The chemical problem here is a target surface with two characters. A groove between helices is lined with nonpolar and aromatic side chains, which favor greasy, well-fitted partners, while acidic residues in and around it call for positive charge or hydrogen bonding. A binder has to satisfy both at once. The target is a NIPSNAP domain-containing protein from Sphingomonadales, and the binder is a nanobody.

Nothing here was measured at the bench: the structures and the effects on binding are all computational predictions. Numbering runs sequentially along each chain shown, so it does not follow antibody schemes.

Target sequence: MNCKHLLLSVAAAVSAAAMSAPASAQIELYKDYEPSPQVVEMTTVQVDDGQFETYLQGLKSTWIASNEVAKKLGIIKDYHIYWNTAPTVGTFDLVLEIVYPSVEDWAGSKANYMKFLDAYGKANIDKGDETVRSLYNKIREIKATYVMREVIVH

Starting nanobody sequence: QVQLQESGGGLVQAGGSLRLSCAVSGSIFSDYSFGWYRQAPGKQREFVASILPGGGTIYRDSVKGRFTISRDNAKNTVYLQMNSLKPEDTAVYYCNAKDQKNIGVPPAHIYWGQGTQVTVSS

Structure prediction before any mutation:
């Protein structure tokens, strides 16, 4: 899976050299294509043999519950869990995906943090942290994190 | 607990350069994304740049090509190289850290430094 190639750095797409090229040779940033303002964060997870349902059950009360609150607050647009139903050995079993409205929302803010803390509650954060230490860290491995923007071709 | 300490701010003339540093302690540095934010008087805090555990970078459009974020895992330090500075870059610059391994409650694991002043005179 080649998700790193979806993280676009478009800073180099506009240059003085483009002004000297024949018009038909090159697509142009913000004319022919552009990155979506939304940011997709994907975390790939390998789950120990026999622990898939245990991990999912834990996620209901931690990752899913907290993302439902964040979604209701408008901090995230959506979240998804993808099952890699034909993994090769030593790869990942799940993708945990969060969709943010913007790079600023992905990067975080004090205002959004305080809204989340107020709505979700410190006690539930503490329970989630305990679940990570006592369960998740023993039954799964975080393989990679990707931060991507959809390329919109016109 | 993760602690962040910024340094390297100061006064510089337009067109000049500064390098900000953010010293990180209290956690496994390699598990985190780091970012720089800035806040000018009377304005909302705005995103400047981020760097992922794997080294991928994200920039605010207005600083692309002028600013470079980097990380030194051996020194547990994040840098922001700021070139071609403009008066509109004047702000307090804040470092933050986002835990990419503690993903039980994702919004809860973001930590902030206290800031360093950057002033660009015309």
């Amino acid at each position: 899976m080649n998700c790193k190639h979806l993280l676009l750095s478009v800073a180099a797409a506009v240059s003085a050299a483009a002004m000297s090229a024949p018009a038909s040779a090159q697509i142009e940033l913000y004319k022919d294509y552009e990155p979506s303002p939304q940011v997709v964060e994907m975390t790939t997870v390998q789950v120990d043999d026999g622990q898939f349902e245990t991990y999912l059950q834990g996620l209901k009360s931690t990752w899913i519950a907290s993302n439902e609150v964040a979604k209701k607050l408008g901090i995230i647009k959506d979240y998804h869990i993808y099952w890699n139903t034909a993994p090769t050995v030593g790869t990942f079993d799940l993708v945990l995906e969060i969709v943010y409205p913007s790079v600023e929302d992905w990067a975080g803010s004090k205002a959004n943090y305080m809204k989340f803390l107020d709505a979700y509650g410190k006690a539930n954060i503490d329970k989630g942290d305990e679940t990570v230490r006592s369960l998740y860290n023993k039954i799964r491995e975080i393989k990679a994190t990707y931060v991507m923007r959809e390329v919109i071709v016109h | 607990q993760v602690q962040l300490q910024e340094s390297g701010g100061g006064l510089v003339q337009a067109g000049g350069s500064l390098r900000l540093s953010c010293a990180v302690s209290g956690s496994i540095f390699s598990d985190y994304s780091f970012g720089w934010y800035r806040q000018a008087p009377g304005k909302q805090r705005e995103f400047v740049a981020s760097i992922l555990p794997g080294g991928g970078t994200i920039y605010r459009d207005s600083v692309k090509g002028r600013f470079t974020i980097s990380r030194d895992n051996a020194k547990n330090t994040v840098y922001l190289q700021m070139n071609s500075l403009k008066p509109e870059d004047t702000a307090v610059y804040y470092c933050n850290a986002k835990d990419q391994k503690n993903i039980g409650v994702p919004p809860a694991h973001i930590y902030w430094g206290q800031g360093t002043q950057v002033t660009v005179s015309s």

In the starting model, three nanobody CDR3 residues faced acids on the target: K98 formed a salt bridge with E41, and N102 and H109 hydrogen-bonded to D129. Other CDR3 residues lay along the groove, and CDR2 sat against the target's W106 and V147.

Variant 1: S50V and G104L

The mutations were S50V in CDR2 and G104L in CDR3. S50 packed on the target's W106, while G104 made a backbone-to-backbone hydrogen bond with W63.

The S50V and G104L substitutions were predicted to reduce affinity for the target sharply, so the starting design was kept. The model gave no reliable placement for either new side chain, and the contacts therefore cannot explain the loss.

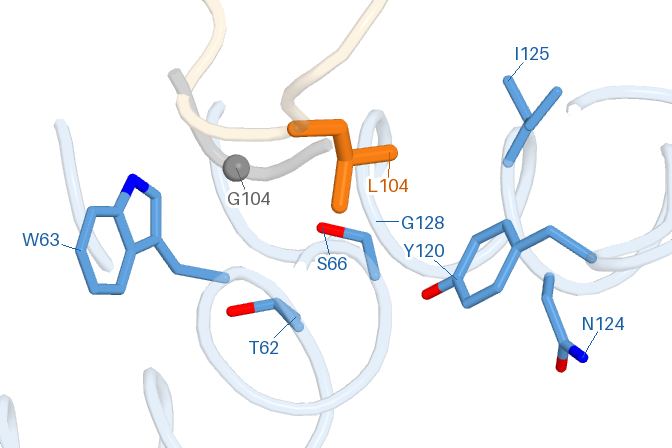
Close-up of G104L, with the old side chain in gray, the new one in orange and the target's T62, W63, S66, Y120, N124, I125 and G128 in blue. The close-ups each come from a single predicted structure, whose polar contacts are dashed; the discussion ignores those that don't recur across predictions.

Variant 2: S50V, G104L, V105F and P107V

The same pair was made again on the starting design, now with V105F and P107V, also in CDR3. V105 packed on the target's S66, F116 and Y120, and P107 on F116.

Put simply, the four mutations together were predicted to make this binder stick to the target much more tightly, and this became the best design so far. L104 now packed on T62, W63, G128, V132 and Y136, and F105 reached I125 and G128 as well as the old contacts. V107 touched N112 and F116, and V50 kept W106. The likely reason is more nonpolar surface buried in the groove, though the four effects cannot be separated.

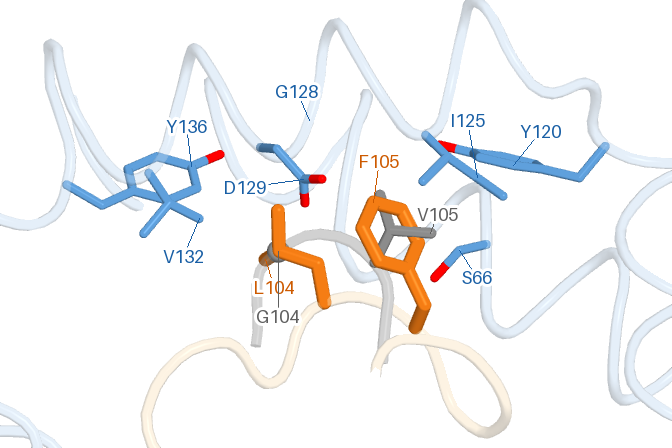
Close-up of V105F and G104L, with the target's S66, Y120, I125, G128, D129, V132 and Y136.

Variant 3: A108V

A108, in CDR3, made only a marginal contact with the target's Y113.

Upon A108V, the complex with the target was predicted to form more readily, and the mutation was carried forward. V108 packed on Y113, F116 and I125. The larger nonpolar side chain probably covered more of this greasy patch.

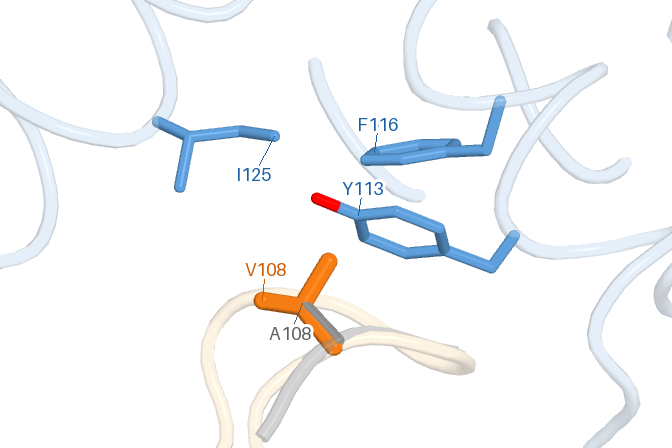
Close-up of A108V, with the target's Y113, F116 and I125.

Variant 4: S33G, N102G, L104P and H109M

S33, in CDR1, packed on the target's W106. In CDR3, N102 and H109 each hydrogen-bonded to D129, and L104 filled the groove around T62, W63, G128, V132 and Y136.

This variant's predicted affinity for the target decreased greatly, so the best design so far stood. Both hydrogen bonds to D129 were gone, P104 kept only W63 from the old packing set and added L96, and K98 lost its salt bridge with E41. Losing polar partners for an acid probably hurt, but no single mutation can be blamed.

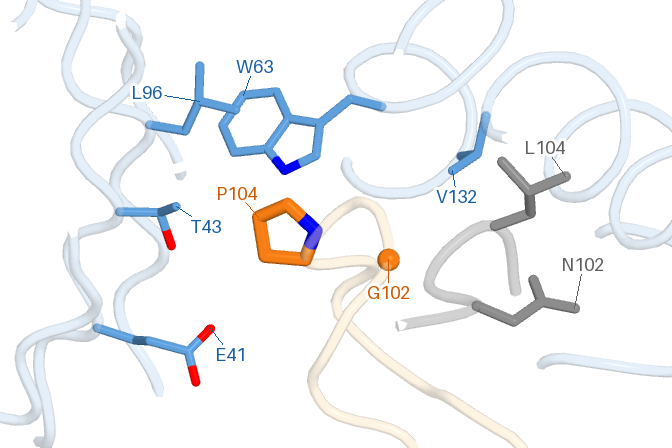
Close-up of L104P and N102G, the old binder laid onto the new pose, with the target's E41, T43, W63, L96 and V132.

Variant 5: K98M, I103L, F105Y and P106L

All four positions are in CDR3. K98 held E41 through a salt bridge and also contacted Y100 and W106. I103 packed on T43 and I142, F105 lay in the groove, and P106 touched A70, I76, Y100 and F116.

The four substitutions were predicted to reduce affinity for the target strongly, and none was kept. The new side chains had no dependable placement, so the contacts do not show which change mattered.

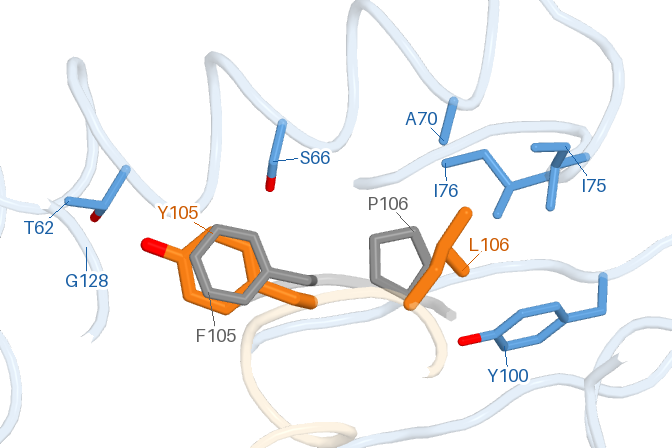
Close-up of F105Y and P106L, with the target's T62, S66, A70, I75, I76, Y100 and G128.

Variant 6: L52M and N102A

L52, in CDR2, packed on the target's W106 and V147. N102 hydrogen-bonded to D129.

Put simply, the pair was predicted to make this binder stick to the target far less tightly, and the best design so far was unchanged. M52 kept both of its neighbors, but A102 had no lasting contact. Alanine cannot offer D129 a side-chain hydrogen bond, which may account for part of the loss.

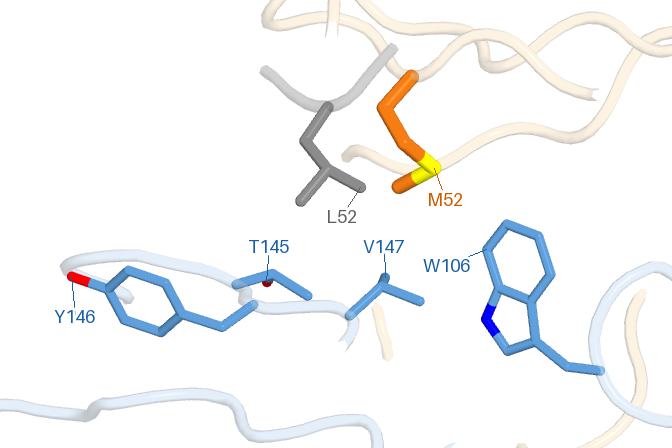
Close-up of L52M, with the target's W106, T145, Y146 and V147.

Variant 7: S33A, V50P, K98T and L104T

S33 and V50 both packed on the target's W106. K98 bridged to E41, and L104 packed on five groove residues.

Upon these four mutations, the complex was predicted to form much less readily, and they were dropped. P50 still packed on W106, but A33 and T98 lost their steady contacts, and T104 kept only T62 and V132 from the packing set. Threonine has no charge to offer E41, a plausible but unisolated cause.

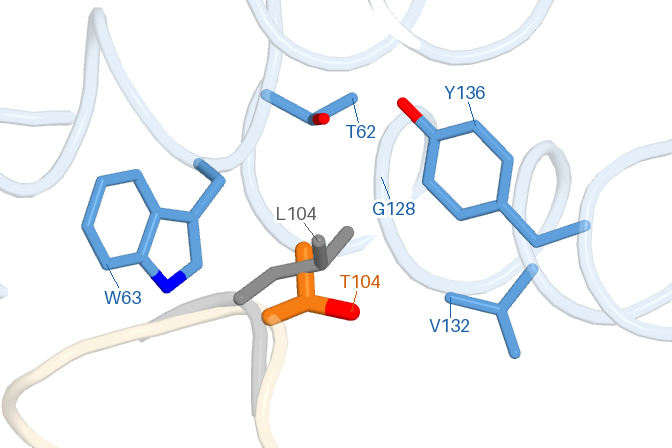
Close-up of L104T, with the target's T62, W63, G128, V132 and Y136.

Variant 8: V107Y

V107, in CDR3, packed on the target's N112, Y113 and F116.

The V107Y variant's predicted affinity for the target decreased greatly, so valine stayed. Y107 gained a hydrogen bond to N67 and packed on A70, I75, I76 and F116, but gave up N112 and Y113. The bulkier, more polar side chain was probably a poor replacement here, despite its new contacts.

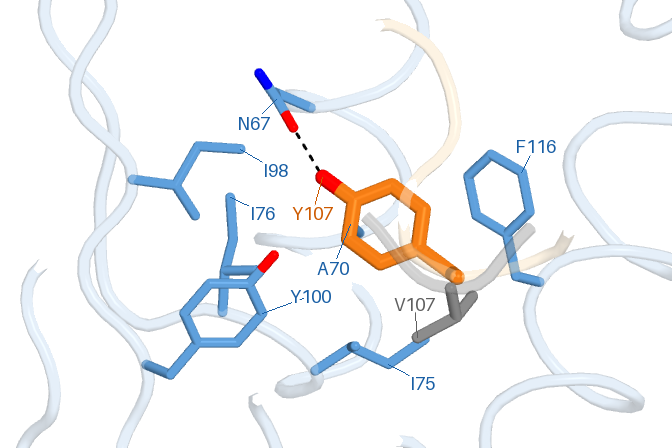
Close-up of V107Y, with the target's N67, A70, I75, I76, I98, Y100 and F116.

Variant 9: F105V

F105 packed on the target's S66, F116, Y120, I125 and G128.

The F105V substitution was predicted to reduce affinity for the target by a large margin, and phenylalanine was retained. V105 kept S66 and F116 but lost the other three. A smaller side chain without an aromatic ring probably left part of the groove unfilled.

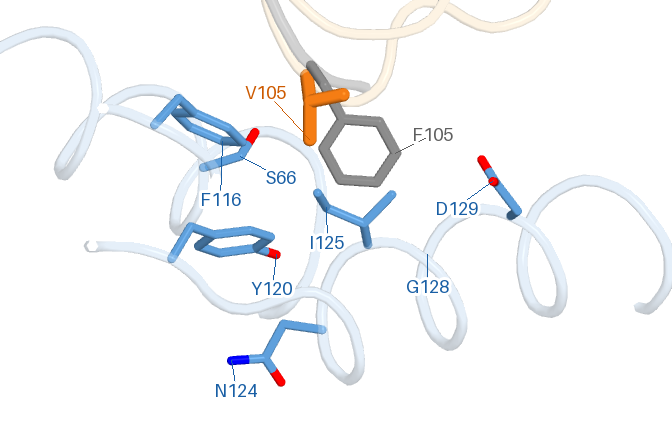
Close-up of F105V, with the target's S66, F116, Y120, N124, I125, G128 and D129.

Variant 10: I58W and V107I

I58, in CDR2, packed on the target's V147. V107 packed on N112, Y113 and F116.

Put simply, the two mutations were predicted to make this binder stick to the target more tightly, and together they gave a new best design so far. W58 packed on V39, V103, V147 and R149, while I107 kept its neighbors and added I75 and G108. Both changes add nonpolar surface, the likely source of the gain, but their shares are unknown.

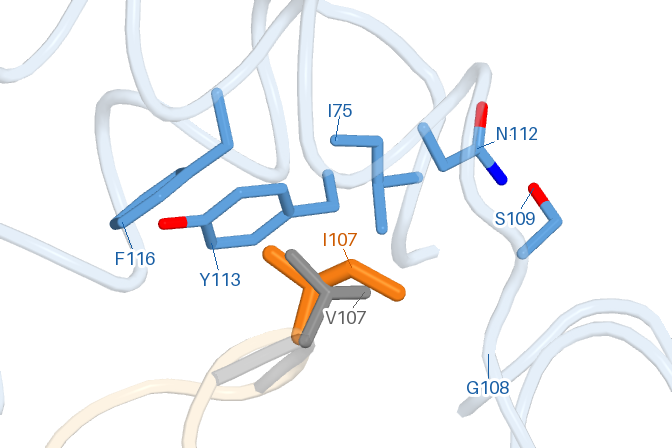
Close-up of V107I, with the target's I75, G108, S109, N112, Y113 and F116.

Variant 11: K98R

K98 made a salt bridge with the target's E41, hydrogen bonds to Y100 and the backbone of W106, and packing contacts with W106.

Upon K98R, the complex was predicted to form about as readily as before, so lysine was kept. R98 reproduced every one of those contacts. Both side chains are positively charged, which probably explains the match.

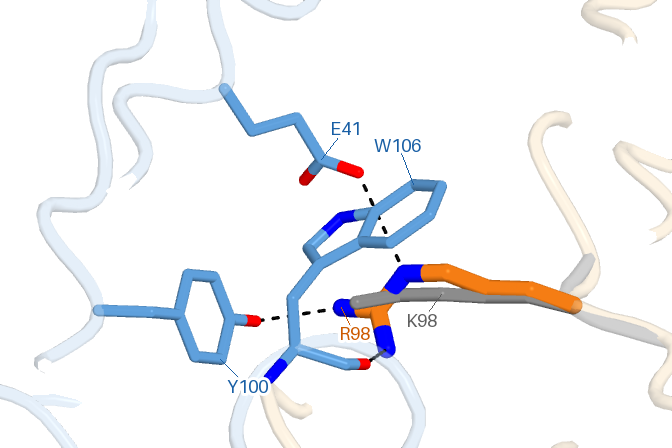
Close-up of K98R, with the target's E41, Y100 and W106.

Variant 12: L52F, K98V, F105M and I110V

L52 packed on the target's W106 and V147, K98 bridged to E41, F105 filled its part of the groove, and I110, at the end of CDR3, packed on A107.

This variant's predicted affinity for the target decreased greatly, and the best design so far remained in place. None of the new side chains could be placed with confidence, so the cause stays open.

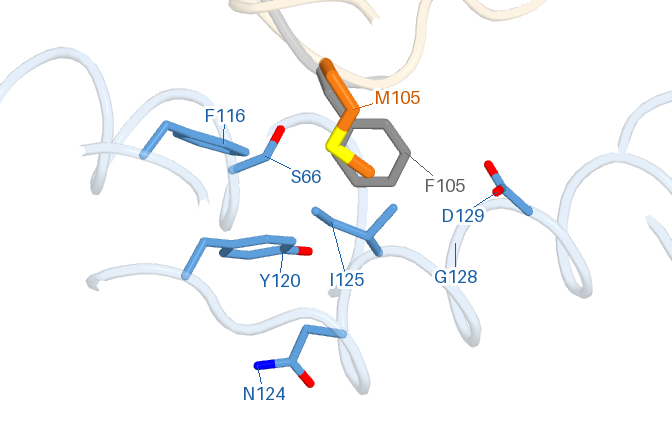
Close-up of F105M, with the target's S66, F116, Y120, N124, I125, G128 and D129.

Variant 13: F105V again

The mutation was repeated in the newer background, which carried W58 and I107. F105 had the same five target neighbors as before.

The F105V substitution was again predicted to reduce affinity for the target greatly, and it was not adopted. This time V105 packed on N67 and A70, losing all five old contacts. Two backgrounds now agreed that valine was a poor substitute, probably because it lacks the size and aromatic ring.

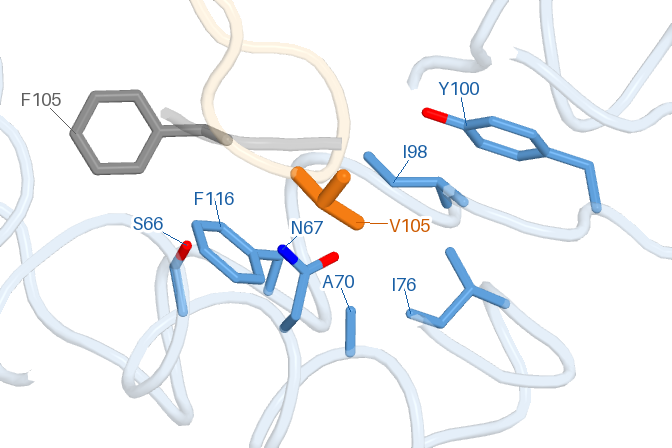
Close-up of F105V, with the target's S66, N67, A70, I76, I98, Y100 and F116.

Variant 14: L52I, F105L, P106Y and I107T

L52 packed on the target's W106 and V147, and F105 on its groove residues. P106 touched N67, A70, I76 and Y100, and I107 touched I75, G108, N112, Y113 and F116.

Put simply, the four mutations were predicted to make this binder stick to the target much less tightly, so they were set aside. I52 and L105 made only marginal contacts, and T107 kept Y113 alone. Y106 packed on I75, Y100 and F116. Lost nonpolar packing is the likely theme, with no single culprit.

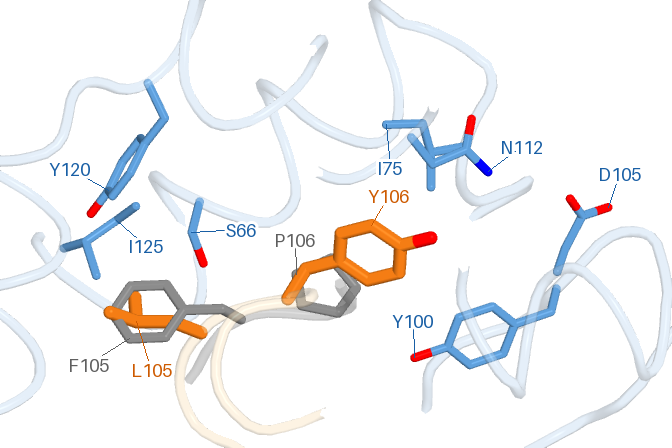
Close-up of P106Y and F105L, with the target's S66, I75, Y100, D105, N112, Y120 and I125.

Variant 15: K98R, K101S, P106W and I107L

K98 bridged to the target's E41. K101 packed on I142 and hydrogen-bonded to its backbone. P106 and I107 packed along the groove.

Upon these mutations, the complex was predicted to form far less readily, and the best design so far held. R98 lost the salt bridge it had kept when tested alone, and S101 made only slight contact. W106 gained a hydrogen bond to Y100, and L107 kept most of its neighbors. The shorter, uncharged S101 may have contributed, but the effects are entangled.

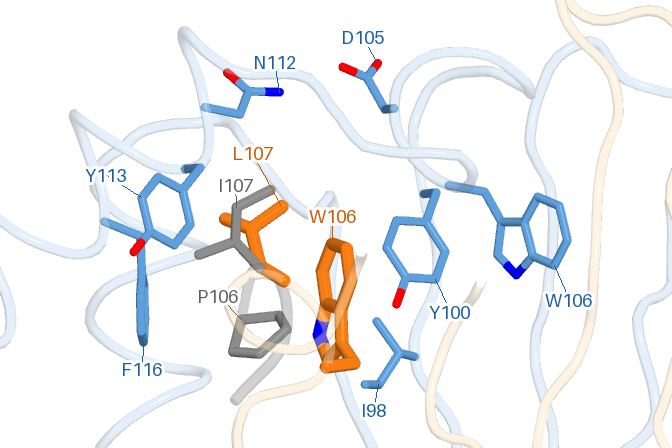
Close-up of P106W and I107L, the old binder laid onto the new pose, with the target's I98, Y100, D105, W106, N112, Y113 and F116.

Variant 16: L104G

L104 packed on the target's T62, W63, G128, V132 and Y136, and its backbone hydrogen-bonded to S66.

The L104G variant's predicted affinity for the target decreased plainly, though less drastically than in many earlier cases, and leucine stayed. G104 kept the backbone hydrogen bond but lost all the packing. With no side chain to fill the groove, the loss is easy to rationalize.

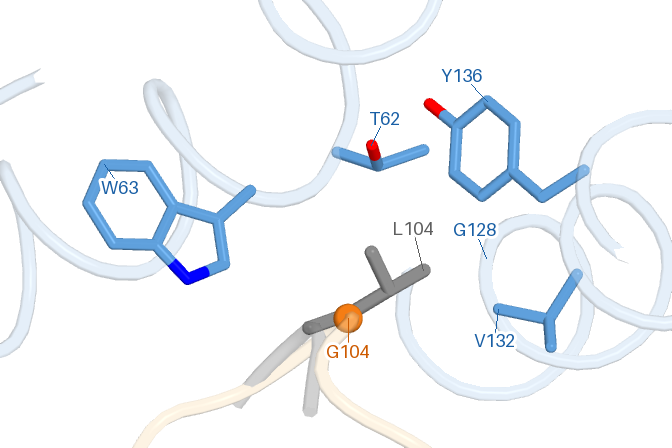
Close-up of L104G, with the target's T62, W63, G128, V132 and Y136.

Variant 17: S33N, N96K, I107T and I110V

S33 packed on the target's W106, N96 hydrogen-bonded to the backbone of A107, I107 packed on five residues, and I110 packed on A107.

The four substitutions were predicted to reduce affinity for the target severely, and none was adopted. N33, K96 and V110 made only weak contacts. T107 kept N112, Y113 and F116 and gained a hydrogen bond to the backbone of Y113, but lost I75 and G108. Weaker nonpolar packing may be part of the reason.

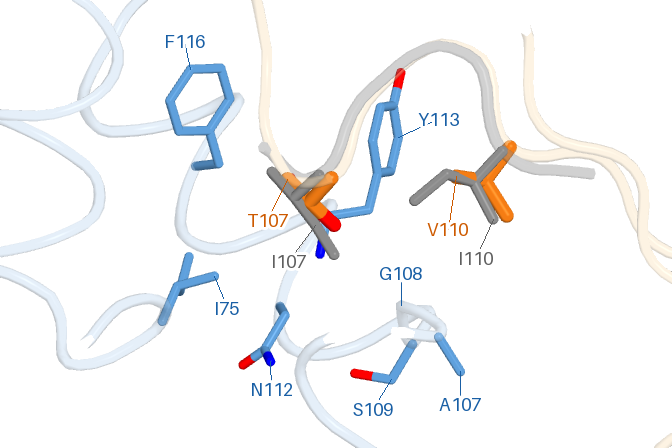
Close-up of I107T and I110V, with the target's I75, A107, G108, S109, N112, Y113 and F116.

The overall best

The best design overall was the one reached with I58W and V107I. Relative to the start it carries S50V, I58W, G104L, V105F, P107I and A108V, and it was predicted to bind far better, with a confidently modelled interface.

Final nanobody sequence: QVQLQESGGGLVQAGGSLRLSCAVSGSIFSDYSFGWYRQAPGKQREFVAVILPGGGTWYRDSVKGRFTISRDNAKNTVYLQMNSLKPEDTAVYYCNAKDQKNILFPIVHIYWGQGTQVTVSS

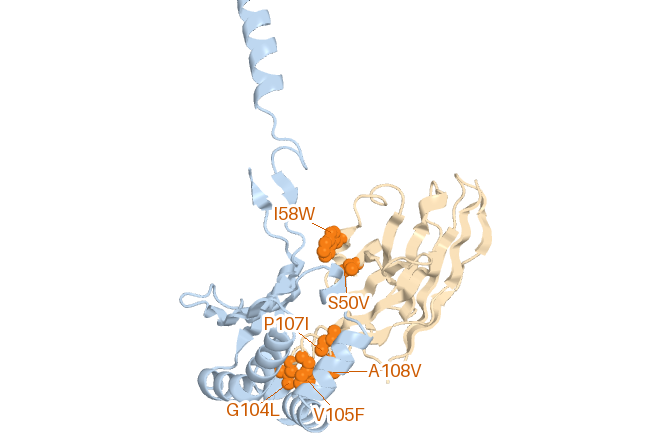
The whole final complex, target in pale blue and binder in pale orange, with the side chains that differ from the start as orange spheres.

What this target wants from a binder

The predictions favor a CDR3 that fills the groove with nonpolar side chains. The clearest case is position 105, where phenylalanine beat valine in two backgrounds; tyrosine, methionine and leucine appeared there only in losing combinations. Position 104 favors leucine, since glycine alone was worse, and proline and threonine fared badly in company. Position 108 favors valine over alanine. At 107, isoleucine belongs to the best design and tyrosine alone was harmful, while threonine and leucine were tried only within losing groups.

Position 98 appears to want a positive charge opposite the target's E41: arginine matched lysine when tested alone, and every uncharged replacement sat in a losing group. N102 and H109 are worth keeping as hydrogen-bonding partners for D129, although neither was tested alone. In CDR2, tryptophan at 58 and valine at 50 are supported only as parts of winning combinations.

What to avoid, then, is shrinking the side chains at 104 and 105, putting tyrosine at 107, or giving up the charge at 98. The first variant adds a caution: S50V and G104L looked poor as a pair, yet both belong to the best design, so a mutation is best judged alongside its neighbors.